Target, a CdiI immunity protein domain-containing protein from Chlamydiota: MDIDREQILISVLETIEGISDKEYQKRVWIRGVGPECDDFDETVCNFFGDGNPLIENYKDFGITESQYHLLVKFRDEFNDFCRGPALEYYLPQLFIDTPEWGKIMEMAKEVLKAFNFHKE

Starting nanobody, numbered sequentially: QLQLVESGGGLVQPGGSLRLSCEASGFDVPYAMLGWYRQAPGKQRELVAYIGVFNREKYADSVKGRFTISRDNAKNTVYLQMNSLRPEDTAIYYCAKIRSYRKRPTAIYWGKGTPVTVSS

Co-folded model of the target and the binder:
């Protein structure tokens, strides 16, 4: 895997990490505190912008078939959230405590575990 | 193929209005951040406005209150409504596909541009 593909994979995993982390979401998406410039719109754009090409070409990124299937499952569920519940409460303060978002966060944690990409 | 095709530029008198359009193709437009940059003669290209996945709008201070960005995902089109135009708005206006990567927004792809001239 070349340096550019490694950077794309890291970017996707960092985006998934933010999706898994309610305290990050409260601090950054809702309160706007810290060095990060991020919100839910940017998170969705970043994930699908790099994540869909990564999934479509996963063999070029050196990920295992097991990692691929988990990533696809997460992508499909996150897409369903973005085209359904997120249209009704796309403001993070309205959705981050919902069961629907809770499911997305748990699936994000499973992906991070499969990649050994765990900071918290 | 990824394409951004701008239209709607032209010559207008100070105080007038123009509406720019950008038809996008070759990527997942509803999950993209799209925006407008401009470059006046002898100046650096600057961000004018952009619109997020869930229609969050951002504007440069110099155009706030006069310009409005919007998108129509059914037509894969983003618009820039420019009112109360000034000679200082004279520039080539570029449609752009944008990524933030938790920092300042960066254009990752540009259209060819549409010239706007504001003069008596």

All structures and binding effects here are computed; no binder was made or measured.

## Variant 1: Y101R

Binder Y101, in CDR3, hydrogen-bonds to target D50. Replacing it with arginine is predicted to be strongly deleterious. No reliable pose emerges, suggesting that an opposite charge alone cannot replace this tyrosine.

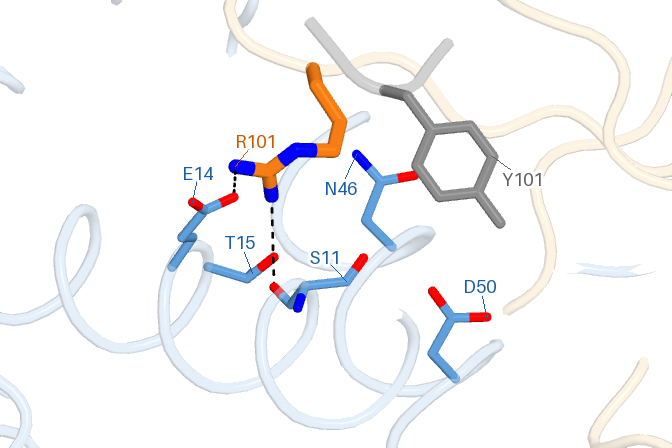
Y101R near target S11, E14 and D50, with the old side chain gray, the new one orange and target residues blue. Each close-up shows one of several predicted models, with close polar atoms joined by dashes; the discussion ignores those that don't recur across predictions.

## Variant 2: P30F

Binder P30, in CDR1, has no stable target contact. With phenylalanine there, predicted affinity is lower. The pose is uncertain; losing proline may alter the loop in a way its present neighbors cannot accommodate.

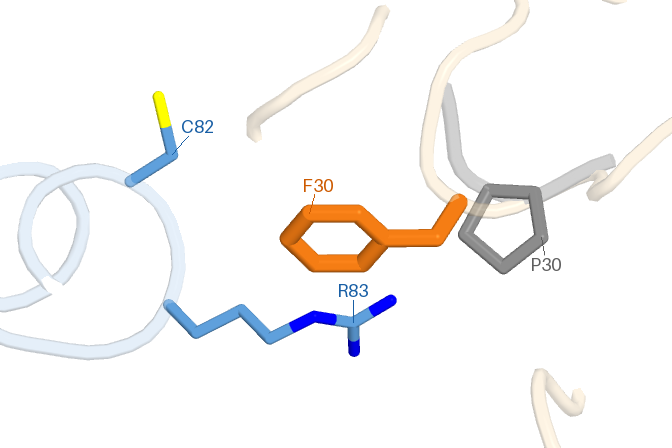
P30F near target C82 and R83.

## Variant 3: S100R

Binder S100 rests against target E42 and hydrogen-bonds to it. S100R underperforms markedly in silico and yields no dependable pose. Arginine complements the charge but may lack room in this version of CDR3.

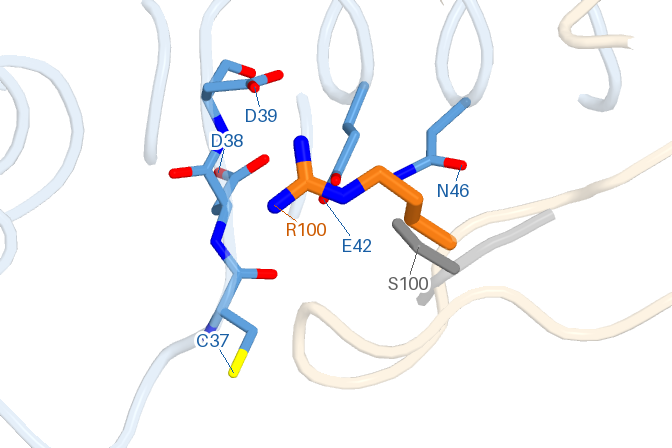
S100R overlaid on the earlier pose, near target D39 and E42.

## Variant 4: Y31W, L34M, S100M, R102G

Binder Y31 contacts target V44, F48, C82 and R83 and hydrogen-bonds to N79, while binder L34 has no steady partner. S100 engages target E42, and R102 engages target E14, Y24, C37 and D38. The four mutations are computed to be highly unfavorable. The complex is poorly defined, and no single mutation can be blamed.

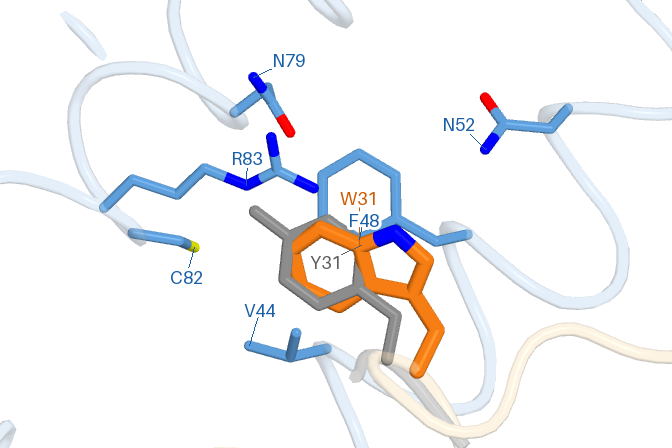
Y31W near target V44, F48 and N79.

## Variant 5: P30F, Y31H, M33E

These mutations replace the noncontacting P30, Y31 in the target's F48/N79 patch, and M33, which lies against target E42 and C45. Predicted affinity is far lower. No trustworthy pose results, though a glutamate near target E42 may be repelled without a compensating positive charge.

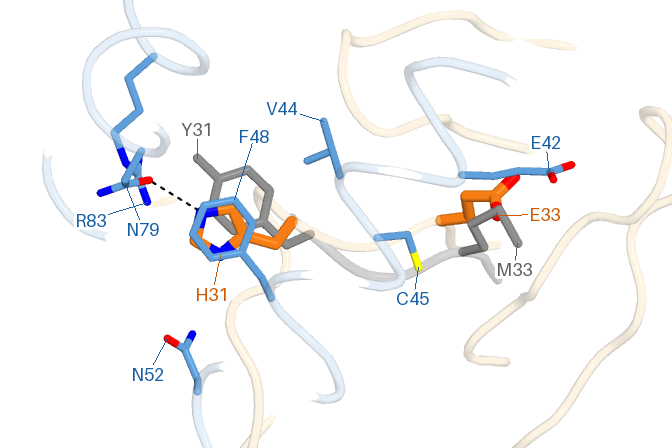
Y31H and M33E near target E42, C45, F48 and N79.

## Variant 6: Y31T, Y50N, S100V

Binder Y31 covers the target's F48/N79 patch, Y50 grazes target E42, and S100 hydrogen-bonds to that glutamate. The combination is predicted to impair binding severely. Its placement is unresolved; losing the ring at 31 or the hydroxyl at 100 could contribute.

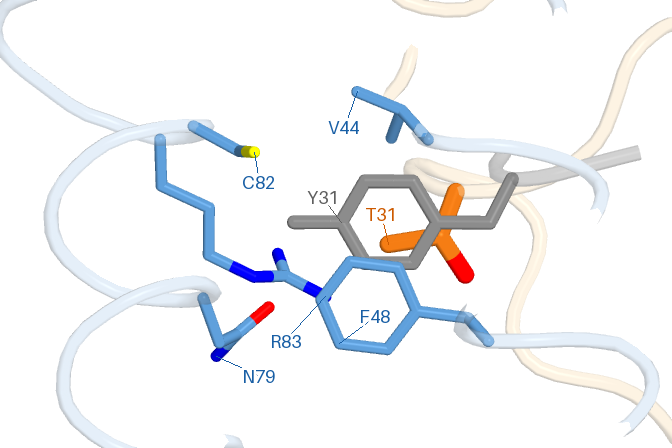
Y31T near target V44, F48 and N79.

## Variant 7: S100W

Tryptophan replaces the binder serine bonded to target E42. The mutation is predicted to be strongly deleterious. There is no credible pose, plausibly because the rigid ring adds bulk without a complementary charge.

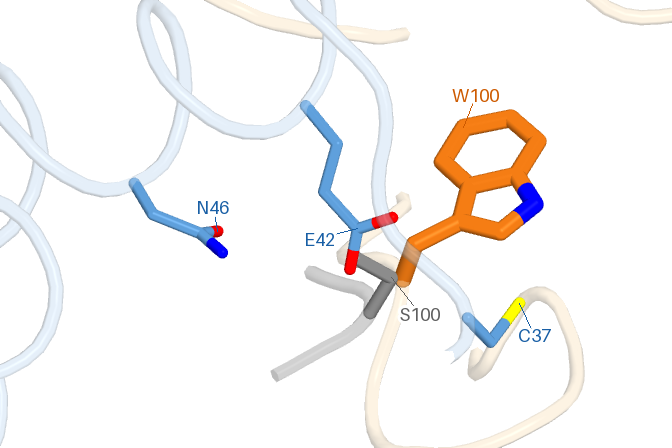
S100W near target C37, E42 and N46.

## Variant 8: F54H

Binder F54, in CDR2, nestles among target F40, D41, V44, A86 and Y90, its backbone hydrogen-bonding to D41. Histidine is computed to be very unfavorable. The pose is unreliable, but a smaller, polar ring probably suits this largely hydrophobic pocket poorly.

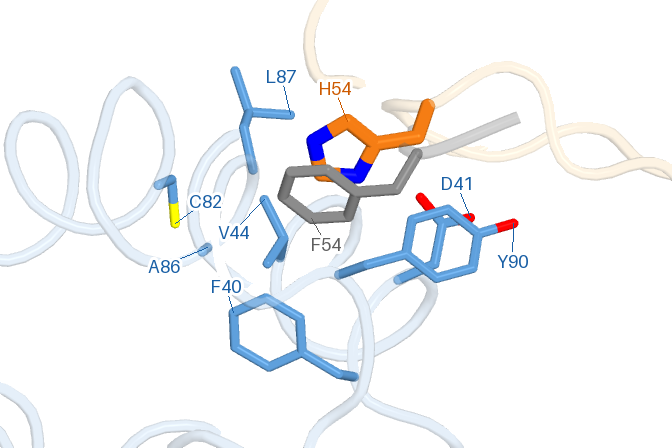
F54H near target F40, V44, A86 and Y90.

## Variant 9: P30F, Y31H, G52T, Y101R

In the starting binder, P30 lacks a steady contact, Y31 occupies the target's F48/N79 patch, G52 brushes target D41, and Y101 bonds to target D50. The variant outperforms it in silico and becomes the running best, carrying all four mutations forward.

F30 now lies against target C82, R83 and L87, while H31 retains target F48 and N79. T52 hydrogen-bonds to target D41, and R101 to target S11. Binder D28 gains a salt bridge to target R83, and K103 gains contact with target C37. R102 trades target E14 and D38 for a bond to the P35 backbone.

P30F and Y101R each underperform alone, so context matters. The new T52 bond may help, but no variant isolates it.

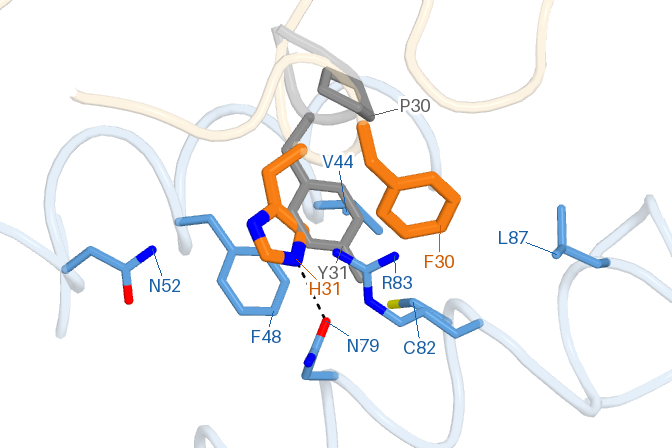
Y31H and P30F near target F48, N79, C82, R83 and L87.

## Variant 10: D28N, F30R, S100M, R101G

Binder D28 pairs with target R83, and F30 contacts target C82, R83 and L87. S100 and R101 hydrogen-bond to target E42 and S11, respectively. Predicted affinity is much lower than for the running best. No pose is well supported, but removing an acid and adding arginine beside target R83 could create repulsion.

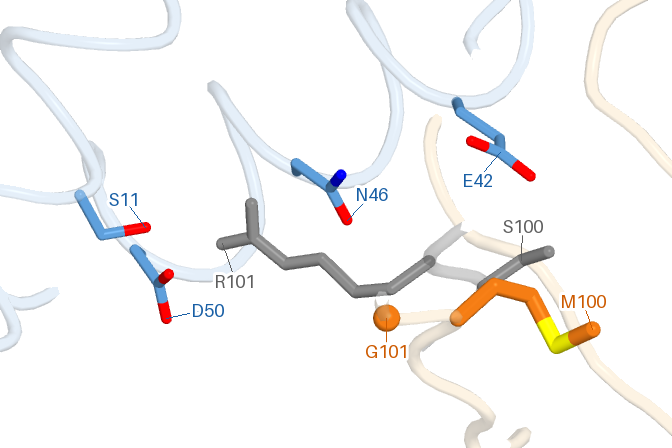
S100M and R101G overlaid on the earlier pose, near target S11 and E42.

## Variant 11: F30Y, T52V, V53A, R101K

Binder F30 sits on the target's C82/R83 patch, and R101 bonds to target S11. T52 and the V53 backbone bond to target D41, with V53 also touching target V44 and C45. The mutations are predicted to impair binding greatly. The geometry is uncertain; losing the hydroxyl at 52 and nonpolar surface at 53 are possible causes.

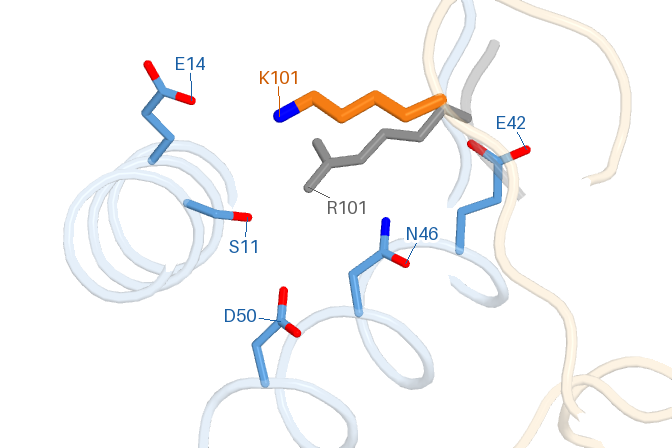
R101K overlaid on the earlier pose, near target S11 and E14.

## Variant 12: T52N, F54I, S100H, K103H

Binder T52 bonds to target D41, F54 fills the hydrophobic pocket, and S100 bonds to target E42. K103 contacts target C37 and D39 and, through its backbone, E42. This variant underperforms badly in silico, with no settled pose. Isoleucine may fill the pocket less fully, although the effects cannot be separated.

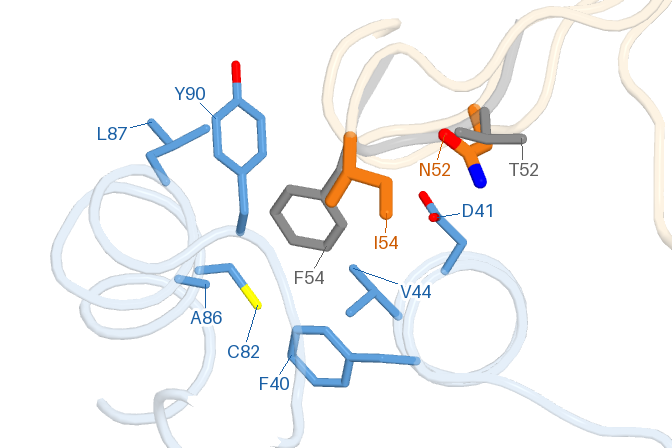
F54I and T52N overlaid on the earlier pose, near target F40, D41 and V44.

## Variant 13: R102F, K103H, R104Y

Binder R102 bonds to the target backbone at P35 and C37, K103 engages target C37, D39 and E42, and R104 skims E42. The set is computed to be unfavorable. F102 keeps target C37 but loses P35, H103 adds target D38 and another E42 bond, and Y104 remains peripheral. Removing three positive charges near an acidic surface may outweigh the added contacts.

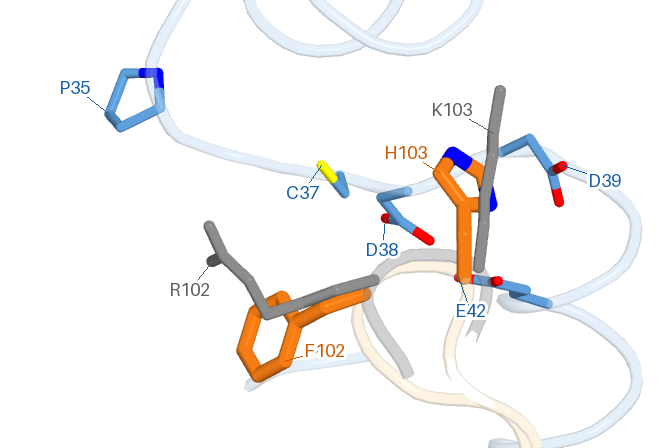
K103H and R102F near target P35, C37, D39 and E42.

## Variant 14: T52S, R102N, K103E

Binder T52 engages target D41, while R102 and K103 meet target P35, C37, D39 and E42 between them. Predicted affinity is far lower after these mutations.

S52 keeps the hydrogen bond without the packing, N102 merely rests on target C37, and E103 has no stable contact. Binder R101 loses target S11, although F54 gains target C82. The acidic surface likely repels the reversed charge at 103.

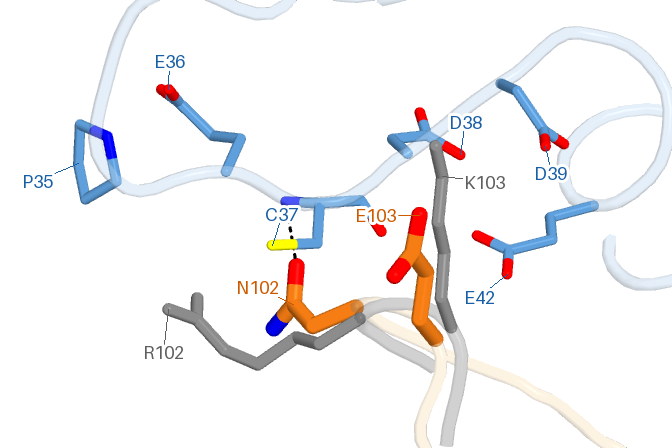
R102N and K103E near target C37, D38, D39 and E42.

## Variant 15: M33E, S100R, K103G

Binder M33 touches target D41, E42 and C45, S100 bonds to target E42, and K103 meets target C37, D39 and E42. Together the mutations are predicted to be beneficial, and all three enter the running best.

R100 forms salt bridges with target D39 and E42, E33 retains only target C45, and G103 grazes target C37. Binder R99 gains contact with target N46, and V53 exchanges its bond to target D41 for packing. The bonds to target S11 and P35 disappear.

S100R alone is strongly deleterious in the starting design's model. Here, removing the K103 side chain may let arginine reach the acids, and that arginine may offset E33. The mutations inherited from variant 9 could also matter.

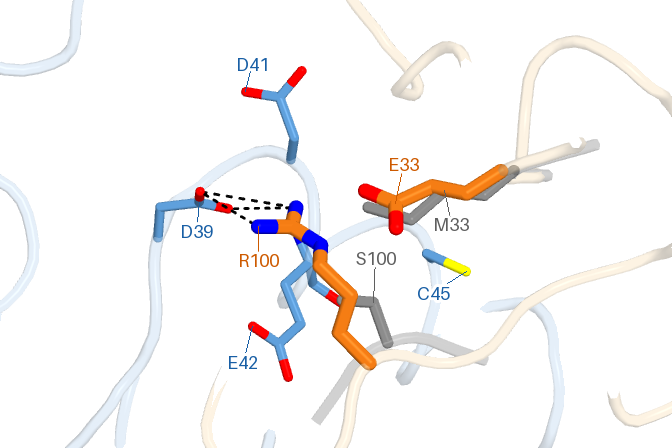
S100R and M33E near target D39, D41, E42 and C45.

## Variant 16: V29F

Binder V29, in CDR1, makes no persistent target contact. V29F is predicted to improve binding and joins the running best.

F29 also lacks a steady partner. Elsewhere, binder H31 gains target V44, and the R100 and R102 backbones bond to target N46 and E42, respectively. D28 loses its bridge to target R83, and V53 its packing against target D41. The effect seems indirect, perhaps through loop shape.

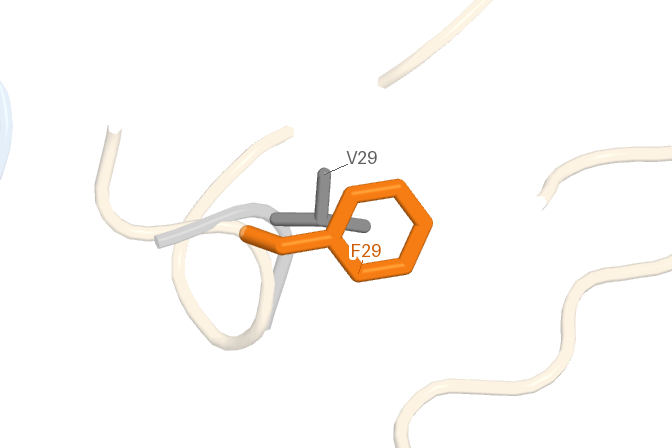
V29F, with no target residue close enough to draw.

## What the predictions favor

Variant 16 is the overall best and far outperforms the starting design in silico. It carries V29F, P30F, Y31H, M33E, G52T, S100R, Y101R and K103G, and its interface is modelled with confidence.

Final sequence: QLQLVESGGGLVQPGGSLRLSCEASGFDFFHAELGWYRQAPGKQRELVAYITVFNREKYADSVKGRFTISRDNAKNTVYLQMNSLRPEDTAIYYCAKIRRRRGRPTAIYWGKGTPVTVSS

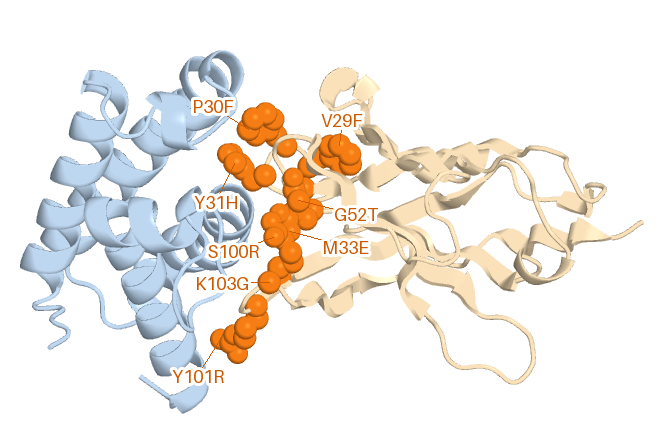
The final complex, with the target pale blue, the binder pale orange and side chains that differ from the start as orange spheres.

On the target's helical face, the predictions favor aromatic and nonpolar side chains. Binder F54 fills the pocket around target F40, V44, A86 and L87, and V53 covers target V44 and C45. F30 lies on target C82 and R83, while H31 supplies a ring that meets target F48 and hydrogen-bonds to N79.

At the target's acids, they favor hydrogen-bond donors and arginines: binder T52 and R56 for target D41, R99 for target D50, and R100 for target D39 and E42. The binder backbone at 102 and 103 adds bonds to target E42 and C37.

The models argue against histidine at 54, tryptophan at 100 and, less directly, an acid at 103 or stripping all positive charge from 102–104. F30, R100 and R101 are favored only alongside their accompanying mutations, so they are best transferred with those partners.